# Mutating a minibinder against a Thioclava DUF4180 protein

A loop tyrosine, close in sequence to an arginine, a phenylalanine and an aspartate, marked the site studied on the DUF4180 domain-containing protein from Thioclava. The starting design was a helical minibinder of 78 residues. All structures and binding effects came from computational prediction, and none was measured.

Target sequence: MIEKMDNAPGGITGFEVSGTVLAHDVTEALRVVAPSDRLLVQVAPRFDGYMAELVGGMRRACRDGQAERCALIVPKDMRSEATMQGEGDGFRVFTARDEAERWLAA

Starting binder: MRERERLRERLRRFLERRRPLLDRAGEAGPLTYEDVSARLERLANAIIETGDPEDARFYVDRIREAYREIEALERRLQ

Co-folded model of the target and the binder:
Amino acid sequence: MIEKMDNAPGGITGFEVSGTVLAHDVTEALRVVAPSDRLLVQVAPRFDGYMAELVGGMRRACRDGQAERCALIVPKDMRSEATMQGEGDGFRVFTARDEAERWLAA
Amino acid sequence: MRERERLRERLRRFLERRRPLLDRAGEAGPLTYEDVSARLERLANAIIETGDPEDARFYVDRIREAYREIEALERRLQ
């Protein structure tokens, strides 16, 4: 499941990811992200999807100019799996939401 | 021998036996062997670390589904 957050800071479009998430779910959810927006995605502990499909969708959004910066927040035990997909080009992985929000605001 | 270590060992053997299949599928598709392995290892670790039987059952069901998907892929590529 991927759902838009109600409580994201201004200028940030946020999503929470839990349970089963497929590649087309990511593409569909990110369609609402406006150009020059900052994207924040928080992964819940119960995430059972493929990290490659989630990160792939987020990185495409940054490459294609849908989002200026993309931050992925994961539980600590998922950090290596998330960074295995590659960071850079406006995409970064965090384990703390406040750090992600600060980076998005910089 | 701990039951959790047996789960990880069974998973490791299952994936290793199917590495050539998964490598071939990864060349043609979006998910590599490493992507599949990382997900299944994460689910197995979650079973090991959770104190909640409902969470453990949830993760076991996801691993079983993944096994079925890989076995279905085997049948299609034979």

Each variant was compared with its parent, the best design up to that point. Mutations always refer to the binder.

## L31E

Binder Leu31, in the loop before helix 2, packed against target Tyr50 and Glu53. Replacing it with glutamate sharply decreased predicted affinity. No reliable pose emerged, perhaps because a hydrophobic contact had given way to a negative charge near Glu53.

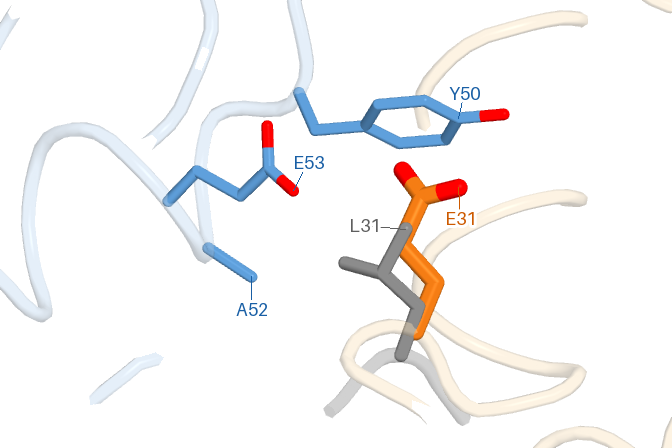
L31E is overlaid on the parent's pose near target Tyr50, Ala52 and Glu53, with the old side chain gray, the new one orange and target residues blue. In every panel, a dashed line is a polar contact in that particular model; a bond that most other predictions lack is treated as absent in the text.

## L31Q, R39Y and R42A

This variant changed Leu31 and two helix 2 arginines. Binder Arg39 had hydrogen-bonded to the target's Asp48 backbone and lain against Gly49 and Tyr50. Binder Arg42 had bonded to the backbone of target Phe47 and Gly49, touched Phe47 and Met78, and formed a salt bridge with Glu81.

The set was predicted to be severely damaging. The complex could not be modelled confidently, plausibly because neither replacement reproduced arginine's charged hydrogen bonds.

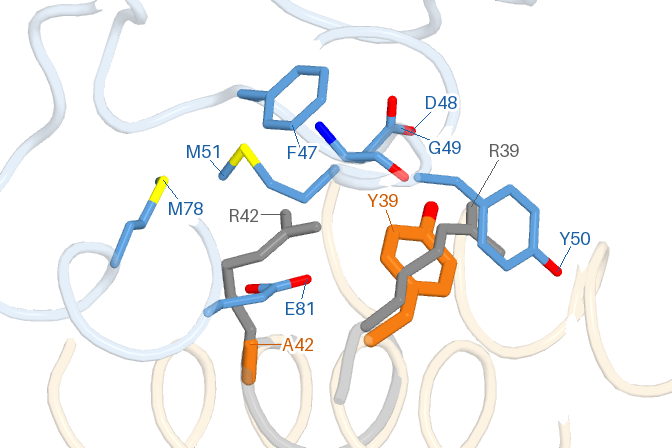
R42A and R39Y are overlaid on the parent's pose near target Phe47, Asp48, Tyr50 and Glu81.

## L31V, R42S, F58W and R62Y

Leu31 and Arg42 were mutated alongside two helix 3 residues: Phe58, which rested on target Arg46 and Asp48, and Arg62, which paired with Asp48. Predicted affinity fell steeply, and the pose became uncertain. Losing salt bridges to both Asp48 and Glu81 may have contributed.

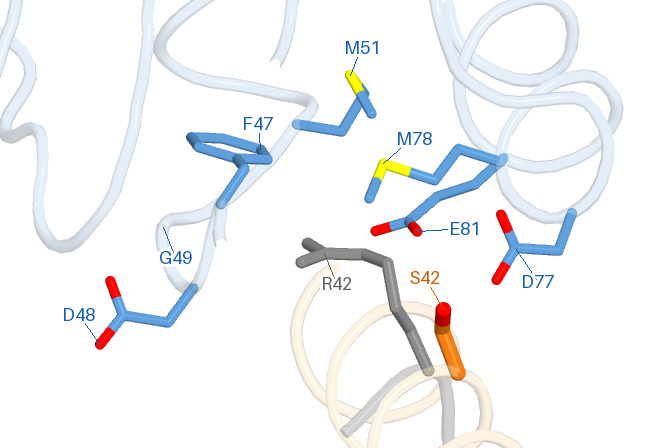
R42S is overlaid on the parent's pose near target Phe47, Gly49, Met78 and Glu81.

## D35N, R42H and F58A

Binder Asp35, in helix 2, had touched target Ala52 and hydrogen-bonded to Gln85. Changing it together with Arg42 and Phe58 was predicted to be highly damaging and yielded no dependable complex. Histidine probably lacked arginine's reach and charge, while alanine offered little surface for packing.

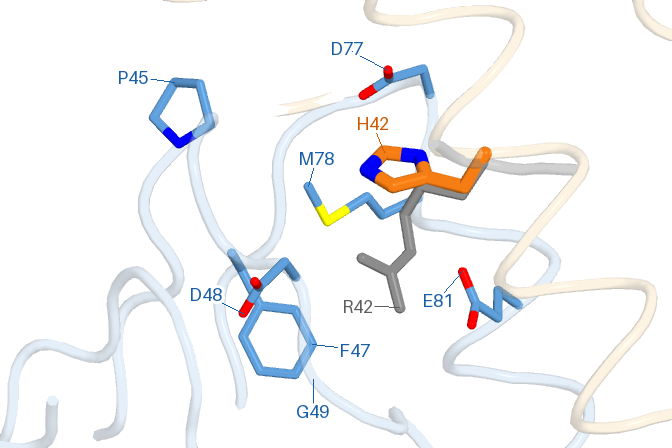
R42H is overlaid on the parent's pose near target Phe47, Gly49, Met78 and Glu81.

## D35N, F58W and Q78R

Here Asp35, bonded to target Gln85, and Phe58, against target Arg46 and Asp48, changed along with binder Gln78, a terminal residue without steady target contact. Predicted affinity increased, and this variant became the parent.

Asn35 kept the Gln85 bond, and Trp58 extended its packing to target Gly19 and Phe47, while Arg78 made no lasting contact. Binder Arg39 exchanged its Asp48 backbone bond for a salt bridge and gained a hydrogen bond to Tyr50. Binder Pro30 reached target Glu53. The larger ring and reduced negative charge may have suited this acidic site, although neither effect was isolated.

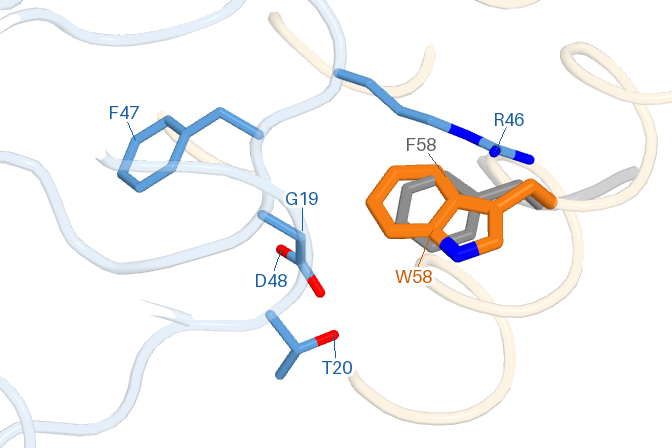
F58W is shown with target Gly19, Thr20, Arg46, Phe47 and Asp48.

## R39V

Valine alone replaced Arg39, which engaged target Asp48, Gly49 and Tyr50. A large decrease in predicted affinity followed, with no credible pose. A short, nonpolar side chain presumably could not span these residues or complement Asp48.

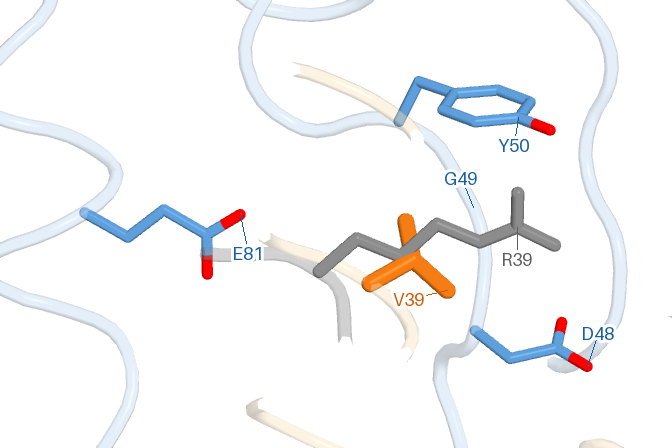
R39V is shown with target Asp48, Gly49, Tyr50 and Glu81.

## L31E on the Asn35/Trp58 parent

Leu31, which now packed only against target Tyr50, was again changed to glutamate. This time the mutation was predicted to be strongly advantageous, and it was carried forward.

Glu31 only grazed Tyr50, but binder Pro30 and Asn35 settled against that ring, and Pro30 also reached target Ala23. Arg39 lost its hydrogen bond to Tyr50, and Arg42 its bond to the Phe47 backbone. The gain may therefore have come from repacking around the tyrosine. The earlier removal of Asp35's charge might have made room for an acid nearby, but the contacts did not establish why the outcome reversed.

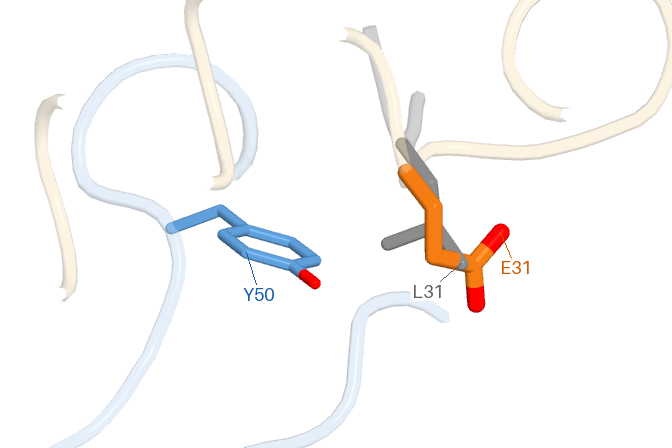
L31E is shown beside target Tyr50, with the previous binder overlaid on the new pose.

## N35T, A38P and R39K

These mutations all lay in helix 2. Asn35 had touched target Tyr50 and hydrogen-bonded to Glu53, Ala38 had brushed Glu81, and Arg39 had contacted Asp48 and Tyr50. Predicted affinity dropped markedly, leaving no trustworthy pose. Proline may have disrupted the helix, so lysine's suitability remained unresolved.

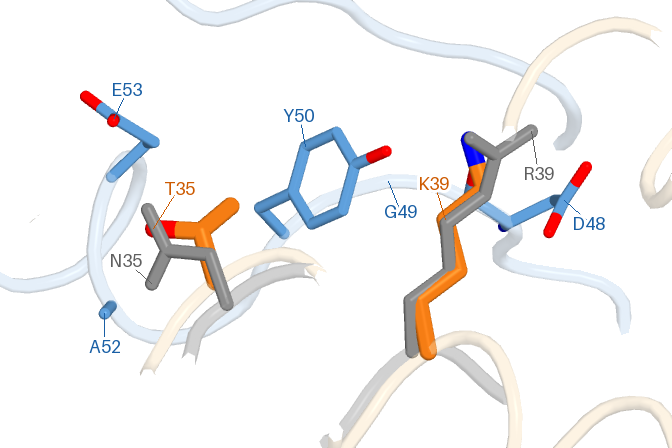
R39K and N35T are shown with target Asp48, Tyr50, Ala52 and Glu53.

## E31D, A56R, Y59H and I63L

Glu31 had lightly touched target Tyr50, and Tyr59, in helix 3, had packed against target Pro45 and bonded to its backbone. Binder Ala56 and Ile63 had no steady target contacts. The combination was predicted to be advantageous and became the parent.

Asp31 hydrogen-bonded to Tyr50, suggesting that the shorter acid was better placed. His59 only skimmed Pro45 and Arg46, Trp58 lost contact with Asp48, and Arg56 and Leu63 did not engage the target. The new bond was a plausible cause, but no mutation could be credited individually.

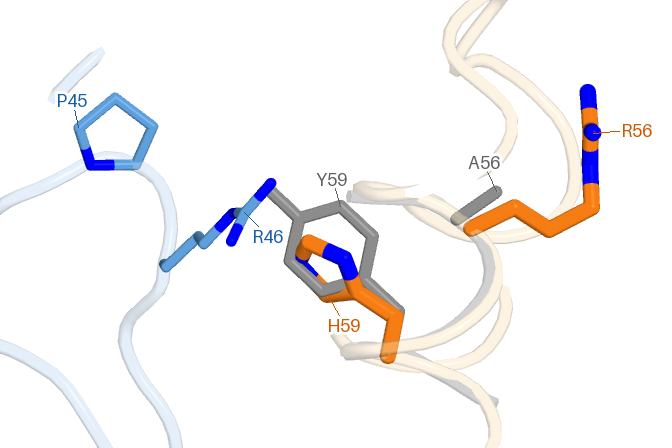
Y59H and A56R are shown with target Pro45 and Arg46.

## A28H, E41M and I70V

Binder Ala28, Glu41 and Ile70, in helices 1, 2 and 3 respectively, made no persistent target contact. Their replacement was predicted to be tolerated, with affinity about unchanged, and the parent was retained. The new side chains also stayed out of the interface, which probably explained the neutral result.

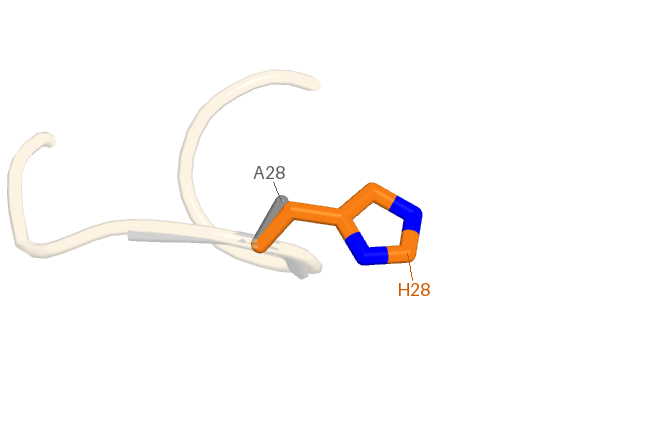
A28H is shown with no target residue close enough to be drawn.

## R42M

Methionine replaced Arg42, which packed against target Phe47 and Met78, bonded to the Gly49 backbone and paired with Glu81. Predicted affinity decreased greatly, and no confident placement was found. A long hydrophobic side chain was apparently insufficient without arginine's polar end.

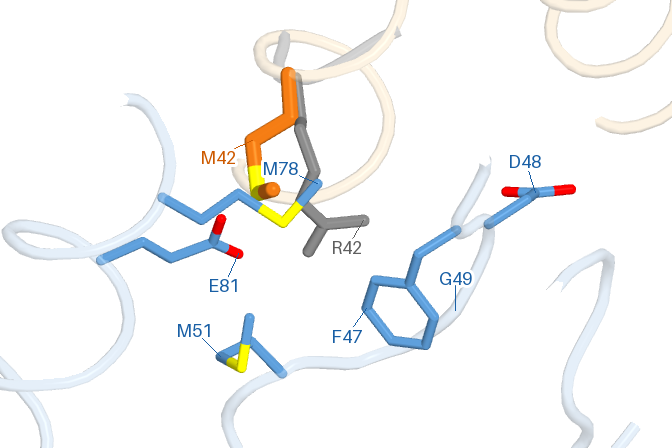
R42M is overlaid on the parent's pose near target Phe47, Gly49, Met78 and Glu81.

## D31F, N35L, W58Q and R62E

Binder Asp31 and Asn35 had hydrogen-bonded to target Tyr50 and Glu53, respectively. Trp58 had covered target Gly19, Arg46 and Phe47, and Arg62 had rested on Asp48. These mutations were predicted to be very damaging, and the pose was unresolved. Lost hydrogen bonds, lost aromatic packing and repulsion between Glu62 and Asp48 were all possible causes.

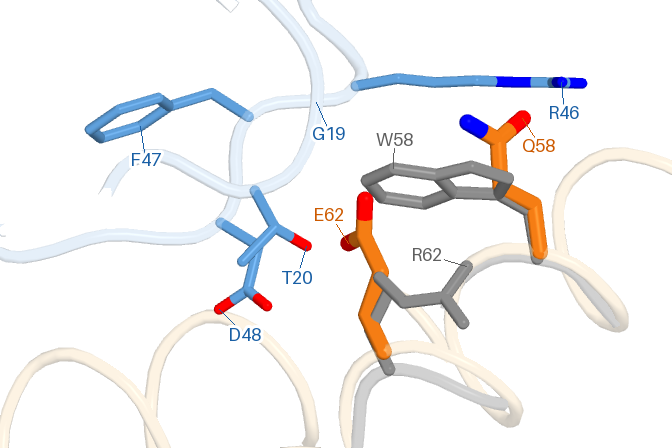
W58Q and R62E are overlaid on the parent's pose near target Gly19, Arg46, Phe47 and Asp48.

## D31Y, V36M, R39Y and D55Y

Binder Asp31, Val36 and Arg39 surrounded target Tyr50, while Arg39 and helix 3 residue Asp55 formed salt bridges with target Asp48 and Arg46, respectively. The variant showed far lower predicted affinity and no reliable binding mode. Its replacements removed those charge pairs and may have crowded Tyr50.

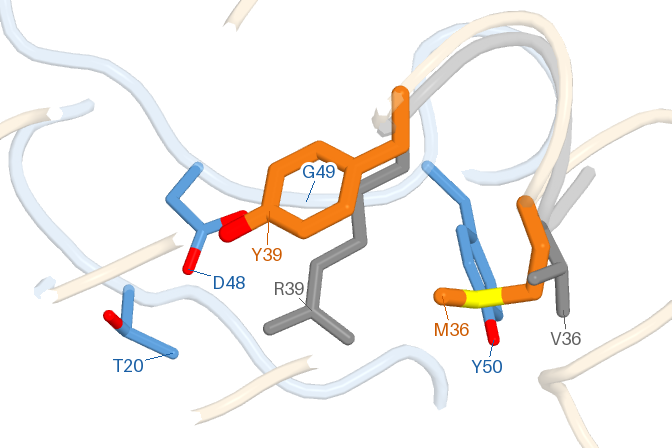
R39Y and V36M are overlaid on the parent's pose near target Asp48, Gly49 and Tyr50.

## P30K, N35T, L43M and H59N

Binder Pro30 had nestled against target Ala23, Tyr50 and Glu53, with Asn35 also contacting the latter two. Leu43 had touched target Asp48, and His59 had lain at the interface edge. Together, the changes were predicted to be strongly damaging, with no convincing complex. Losing proline's rigidity or asparagine's amide may have loosened the packing around Tyr50.

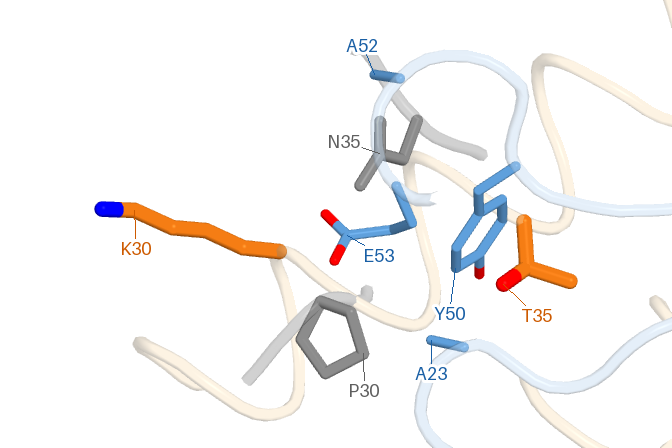
P30K and N35T are overlaid on the parent's pose near target Ala23, Tyr50 and Glu53.

## R42Q

Glutamine took the place of Arg42, which linked the target's Gly49 backbone to Glu81. Predicted affinity declined sharply, and the model gave no dependable pose. Glutamine can donate hydrogen bonds but is shorter and neutral, so this result, like R42M, suggested a need for reach and positive charge.

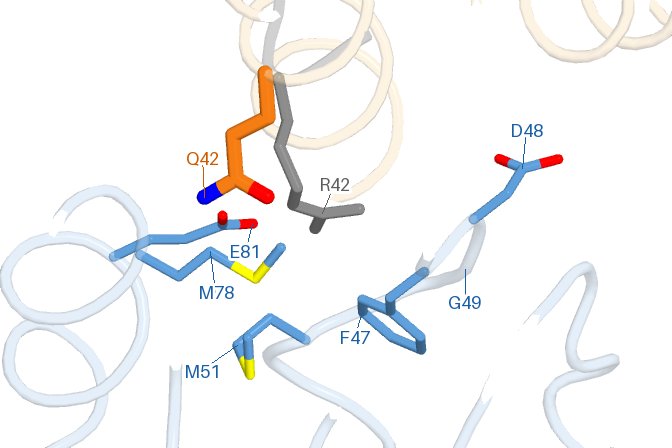
R42Q is overlaid on the parent's pose near target Phe47, Gly49, Met78 and Glu81.

## V36F, R39N and D55Y

Val36 and Arg39 had flanked target Tyr50, and Arg39 and Asp55 had paired with target Asp48 and Arg46. Mutating them was predicted to be severely damaging and left the pose in doubt. Neither salt bridge could be retained, and phenylalanine may have been too bulky.

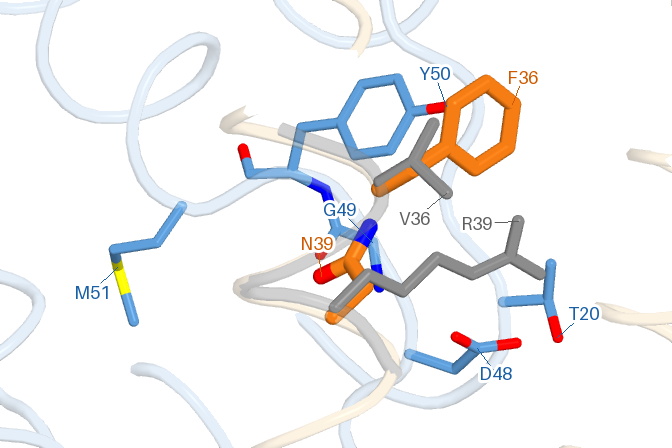
R39N and V36F are overlaid on the parent's pose near target Asp48, Gly49 and Tyr50.

## P30D, R39Y, E54Q and H59W

Pro30 and Arg39, both against target Tyr50, were mutated with binder Glu54 and His59, which only brushed target Arg46 and, for His59, Pro45. A large loss of predicted affinity resulted, without a confident pose. Likely contributors were an added acid near target Glu53 and the loss of Arg39's salt bridge to Asp48.

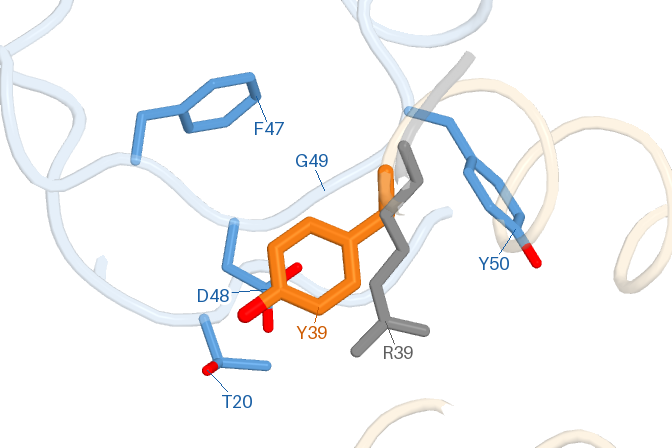
R39Y is overlaid on the parent's pose near target Phe47, Asp48, Gly49 and Tyr50.

## The resulting design

The best design carried L31D, D35N, A56R, F58W, Y59H, I63L and Q78R. Its interface was confidently modelled, and its predicted affinity was far above that of the starting binder.

Final binder: MRERERLRERLRRFLERRRPLLDRAGEAGPDTYENVSARLERLANAIIETGDPEDRRWHVDRLREAYREIEALERRLR

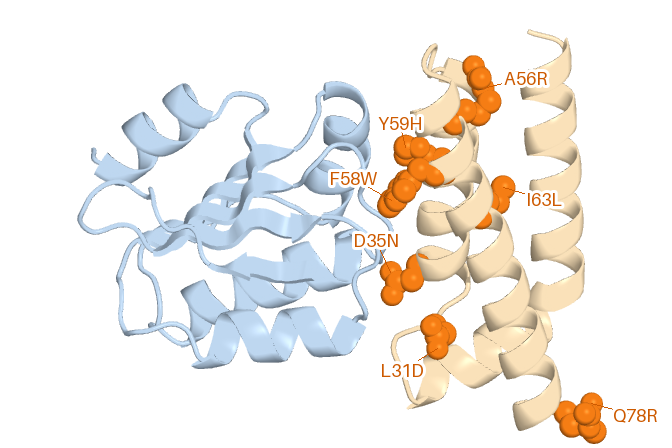
The final complex is shown with the target pale blue, the binder pale orange and side chains that differ from the start as orange spheres.

## What the predictions favored

The interface centered on the target loop from Arg46 to Tyr50. The predictions most clearly favored arginine at binder positions 39 and 42, facing target Asp48 and Glu81, where every single replacement tested was highly damaging.

Around target Tyr50, they favored compact packing from binder Pro30 and Val36, a neutral amide at 35 and a short acid at 31. An acid at 31 helped only after other changes, so that preference depended on context. With less direct evidence, they also favored a large aromatic at 58 over target Gly19, Arg46 and Phe47, binder Asp55 opposite Arg46, and binder Leu43 and Arg62 against Asp48.

Removing either key arginine was the clearest change to avoid. Bulky residues around Tyr50, proline within helix 2 and an acid facing Asp48 were also disfavored, though only in combined variants. The changes tested together at noncontacting positions 28, 41 and 70 had little predicted effect.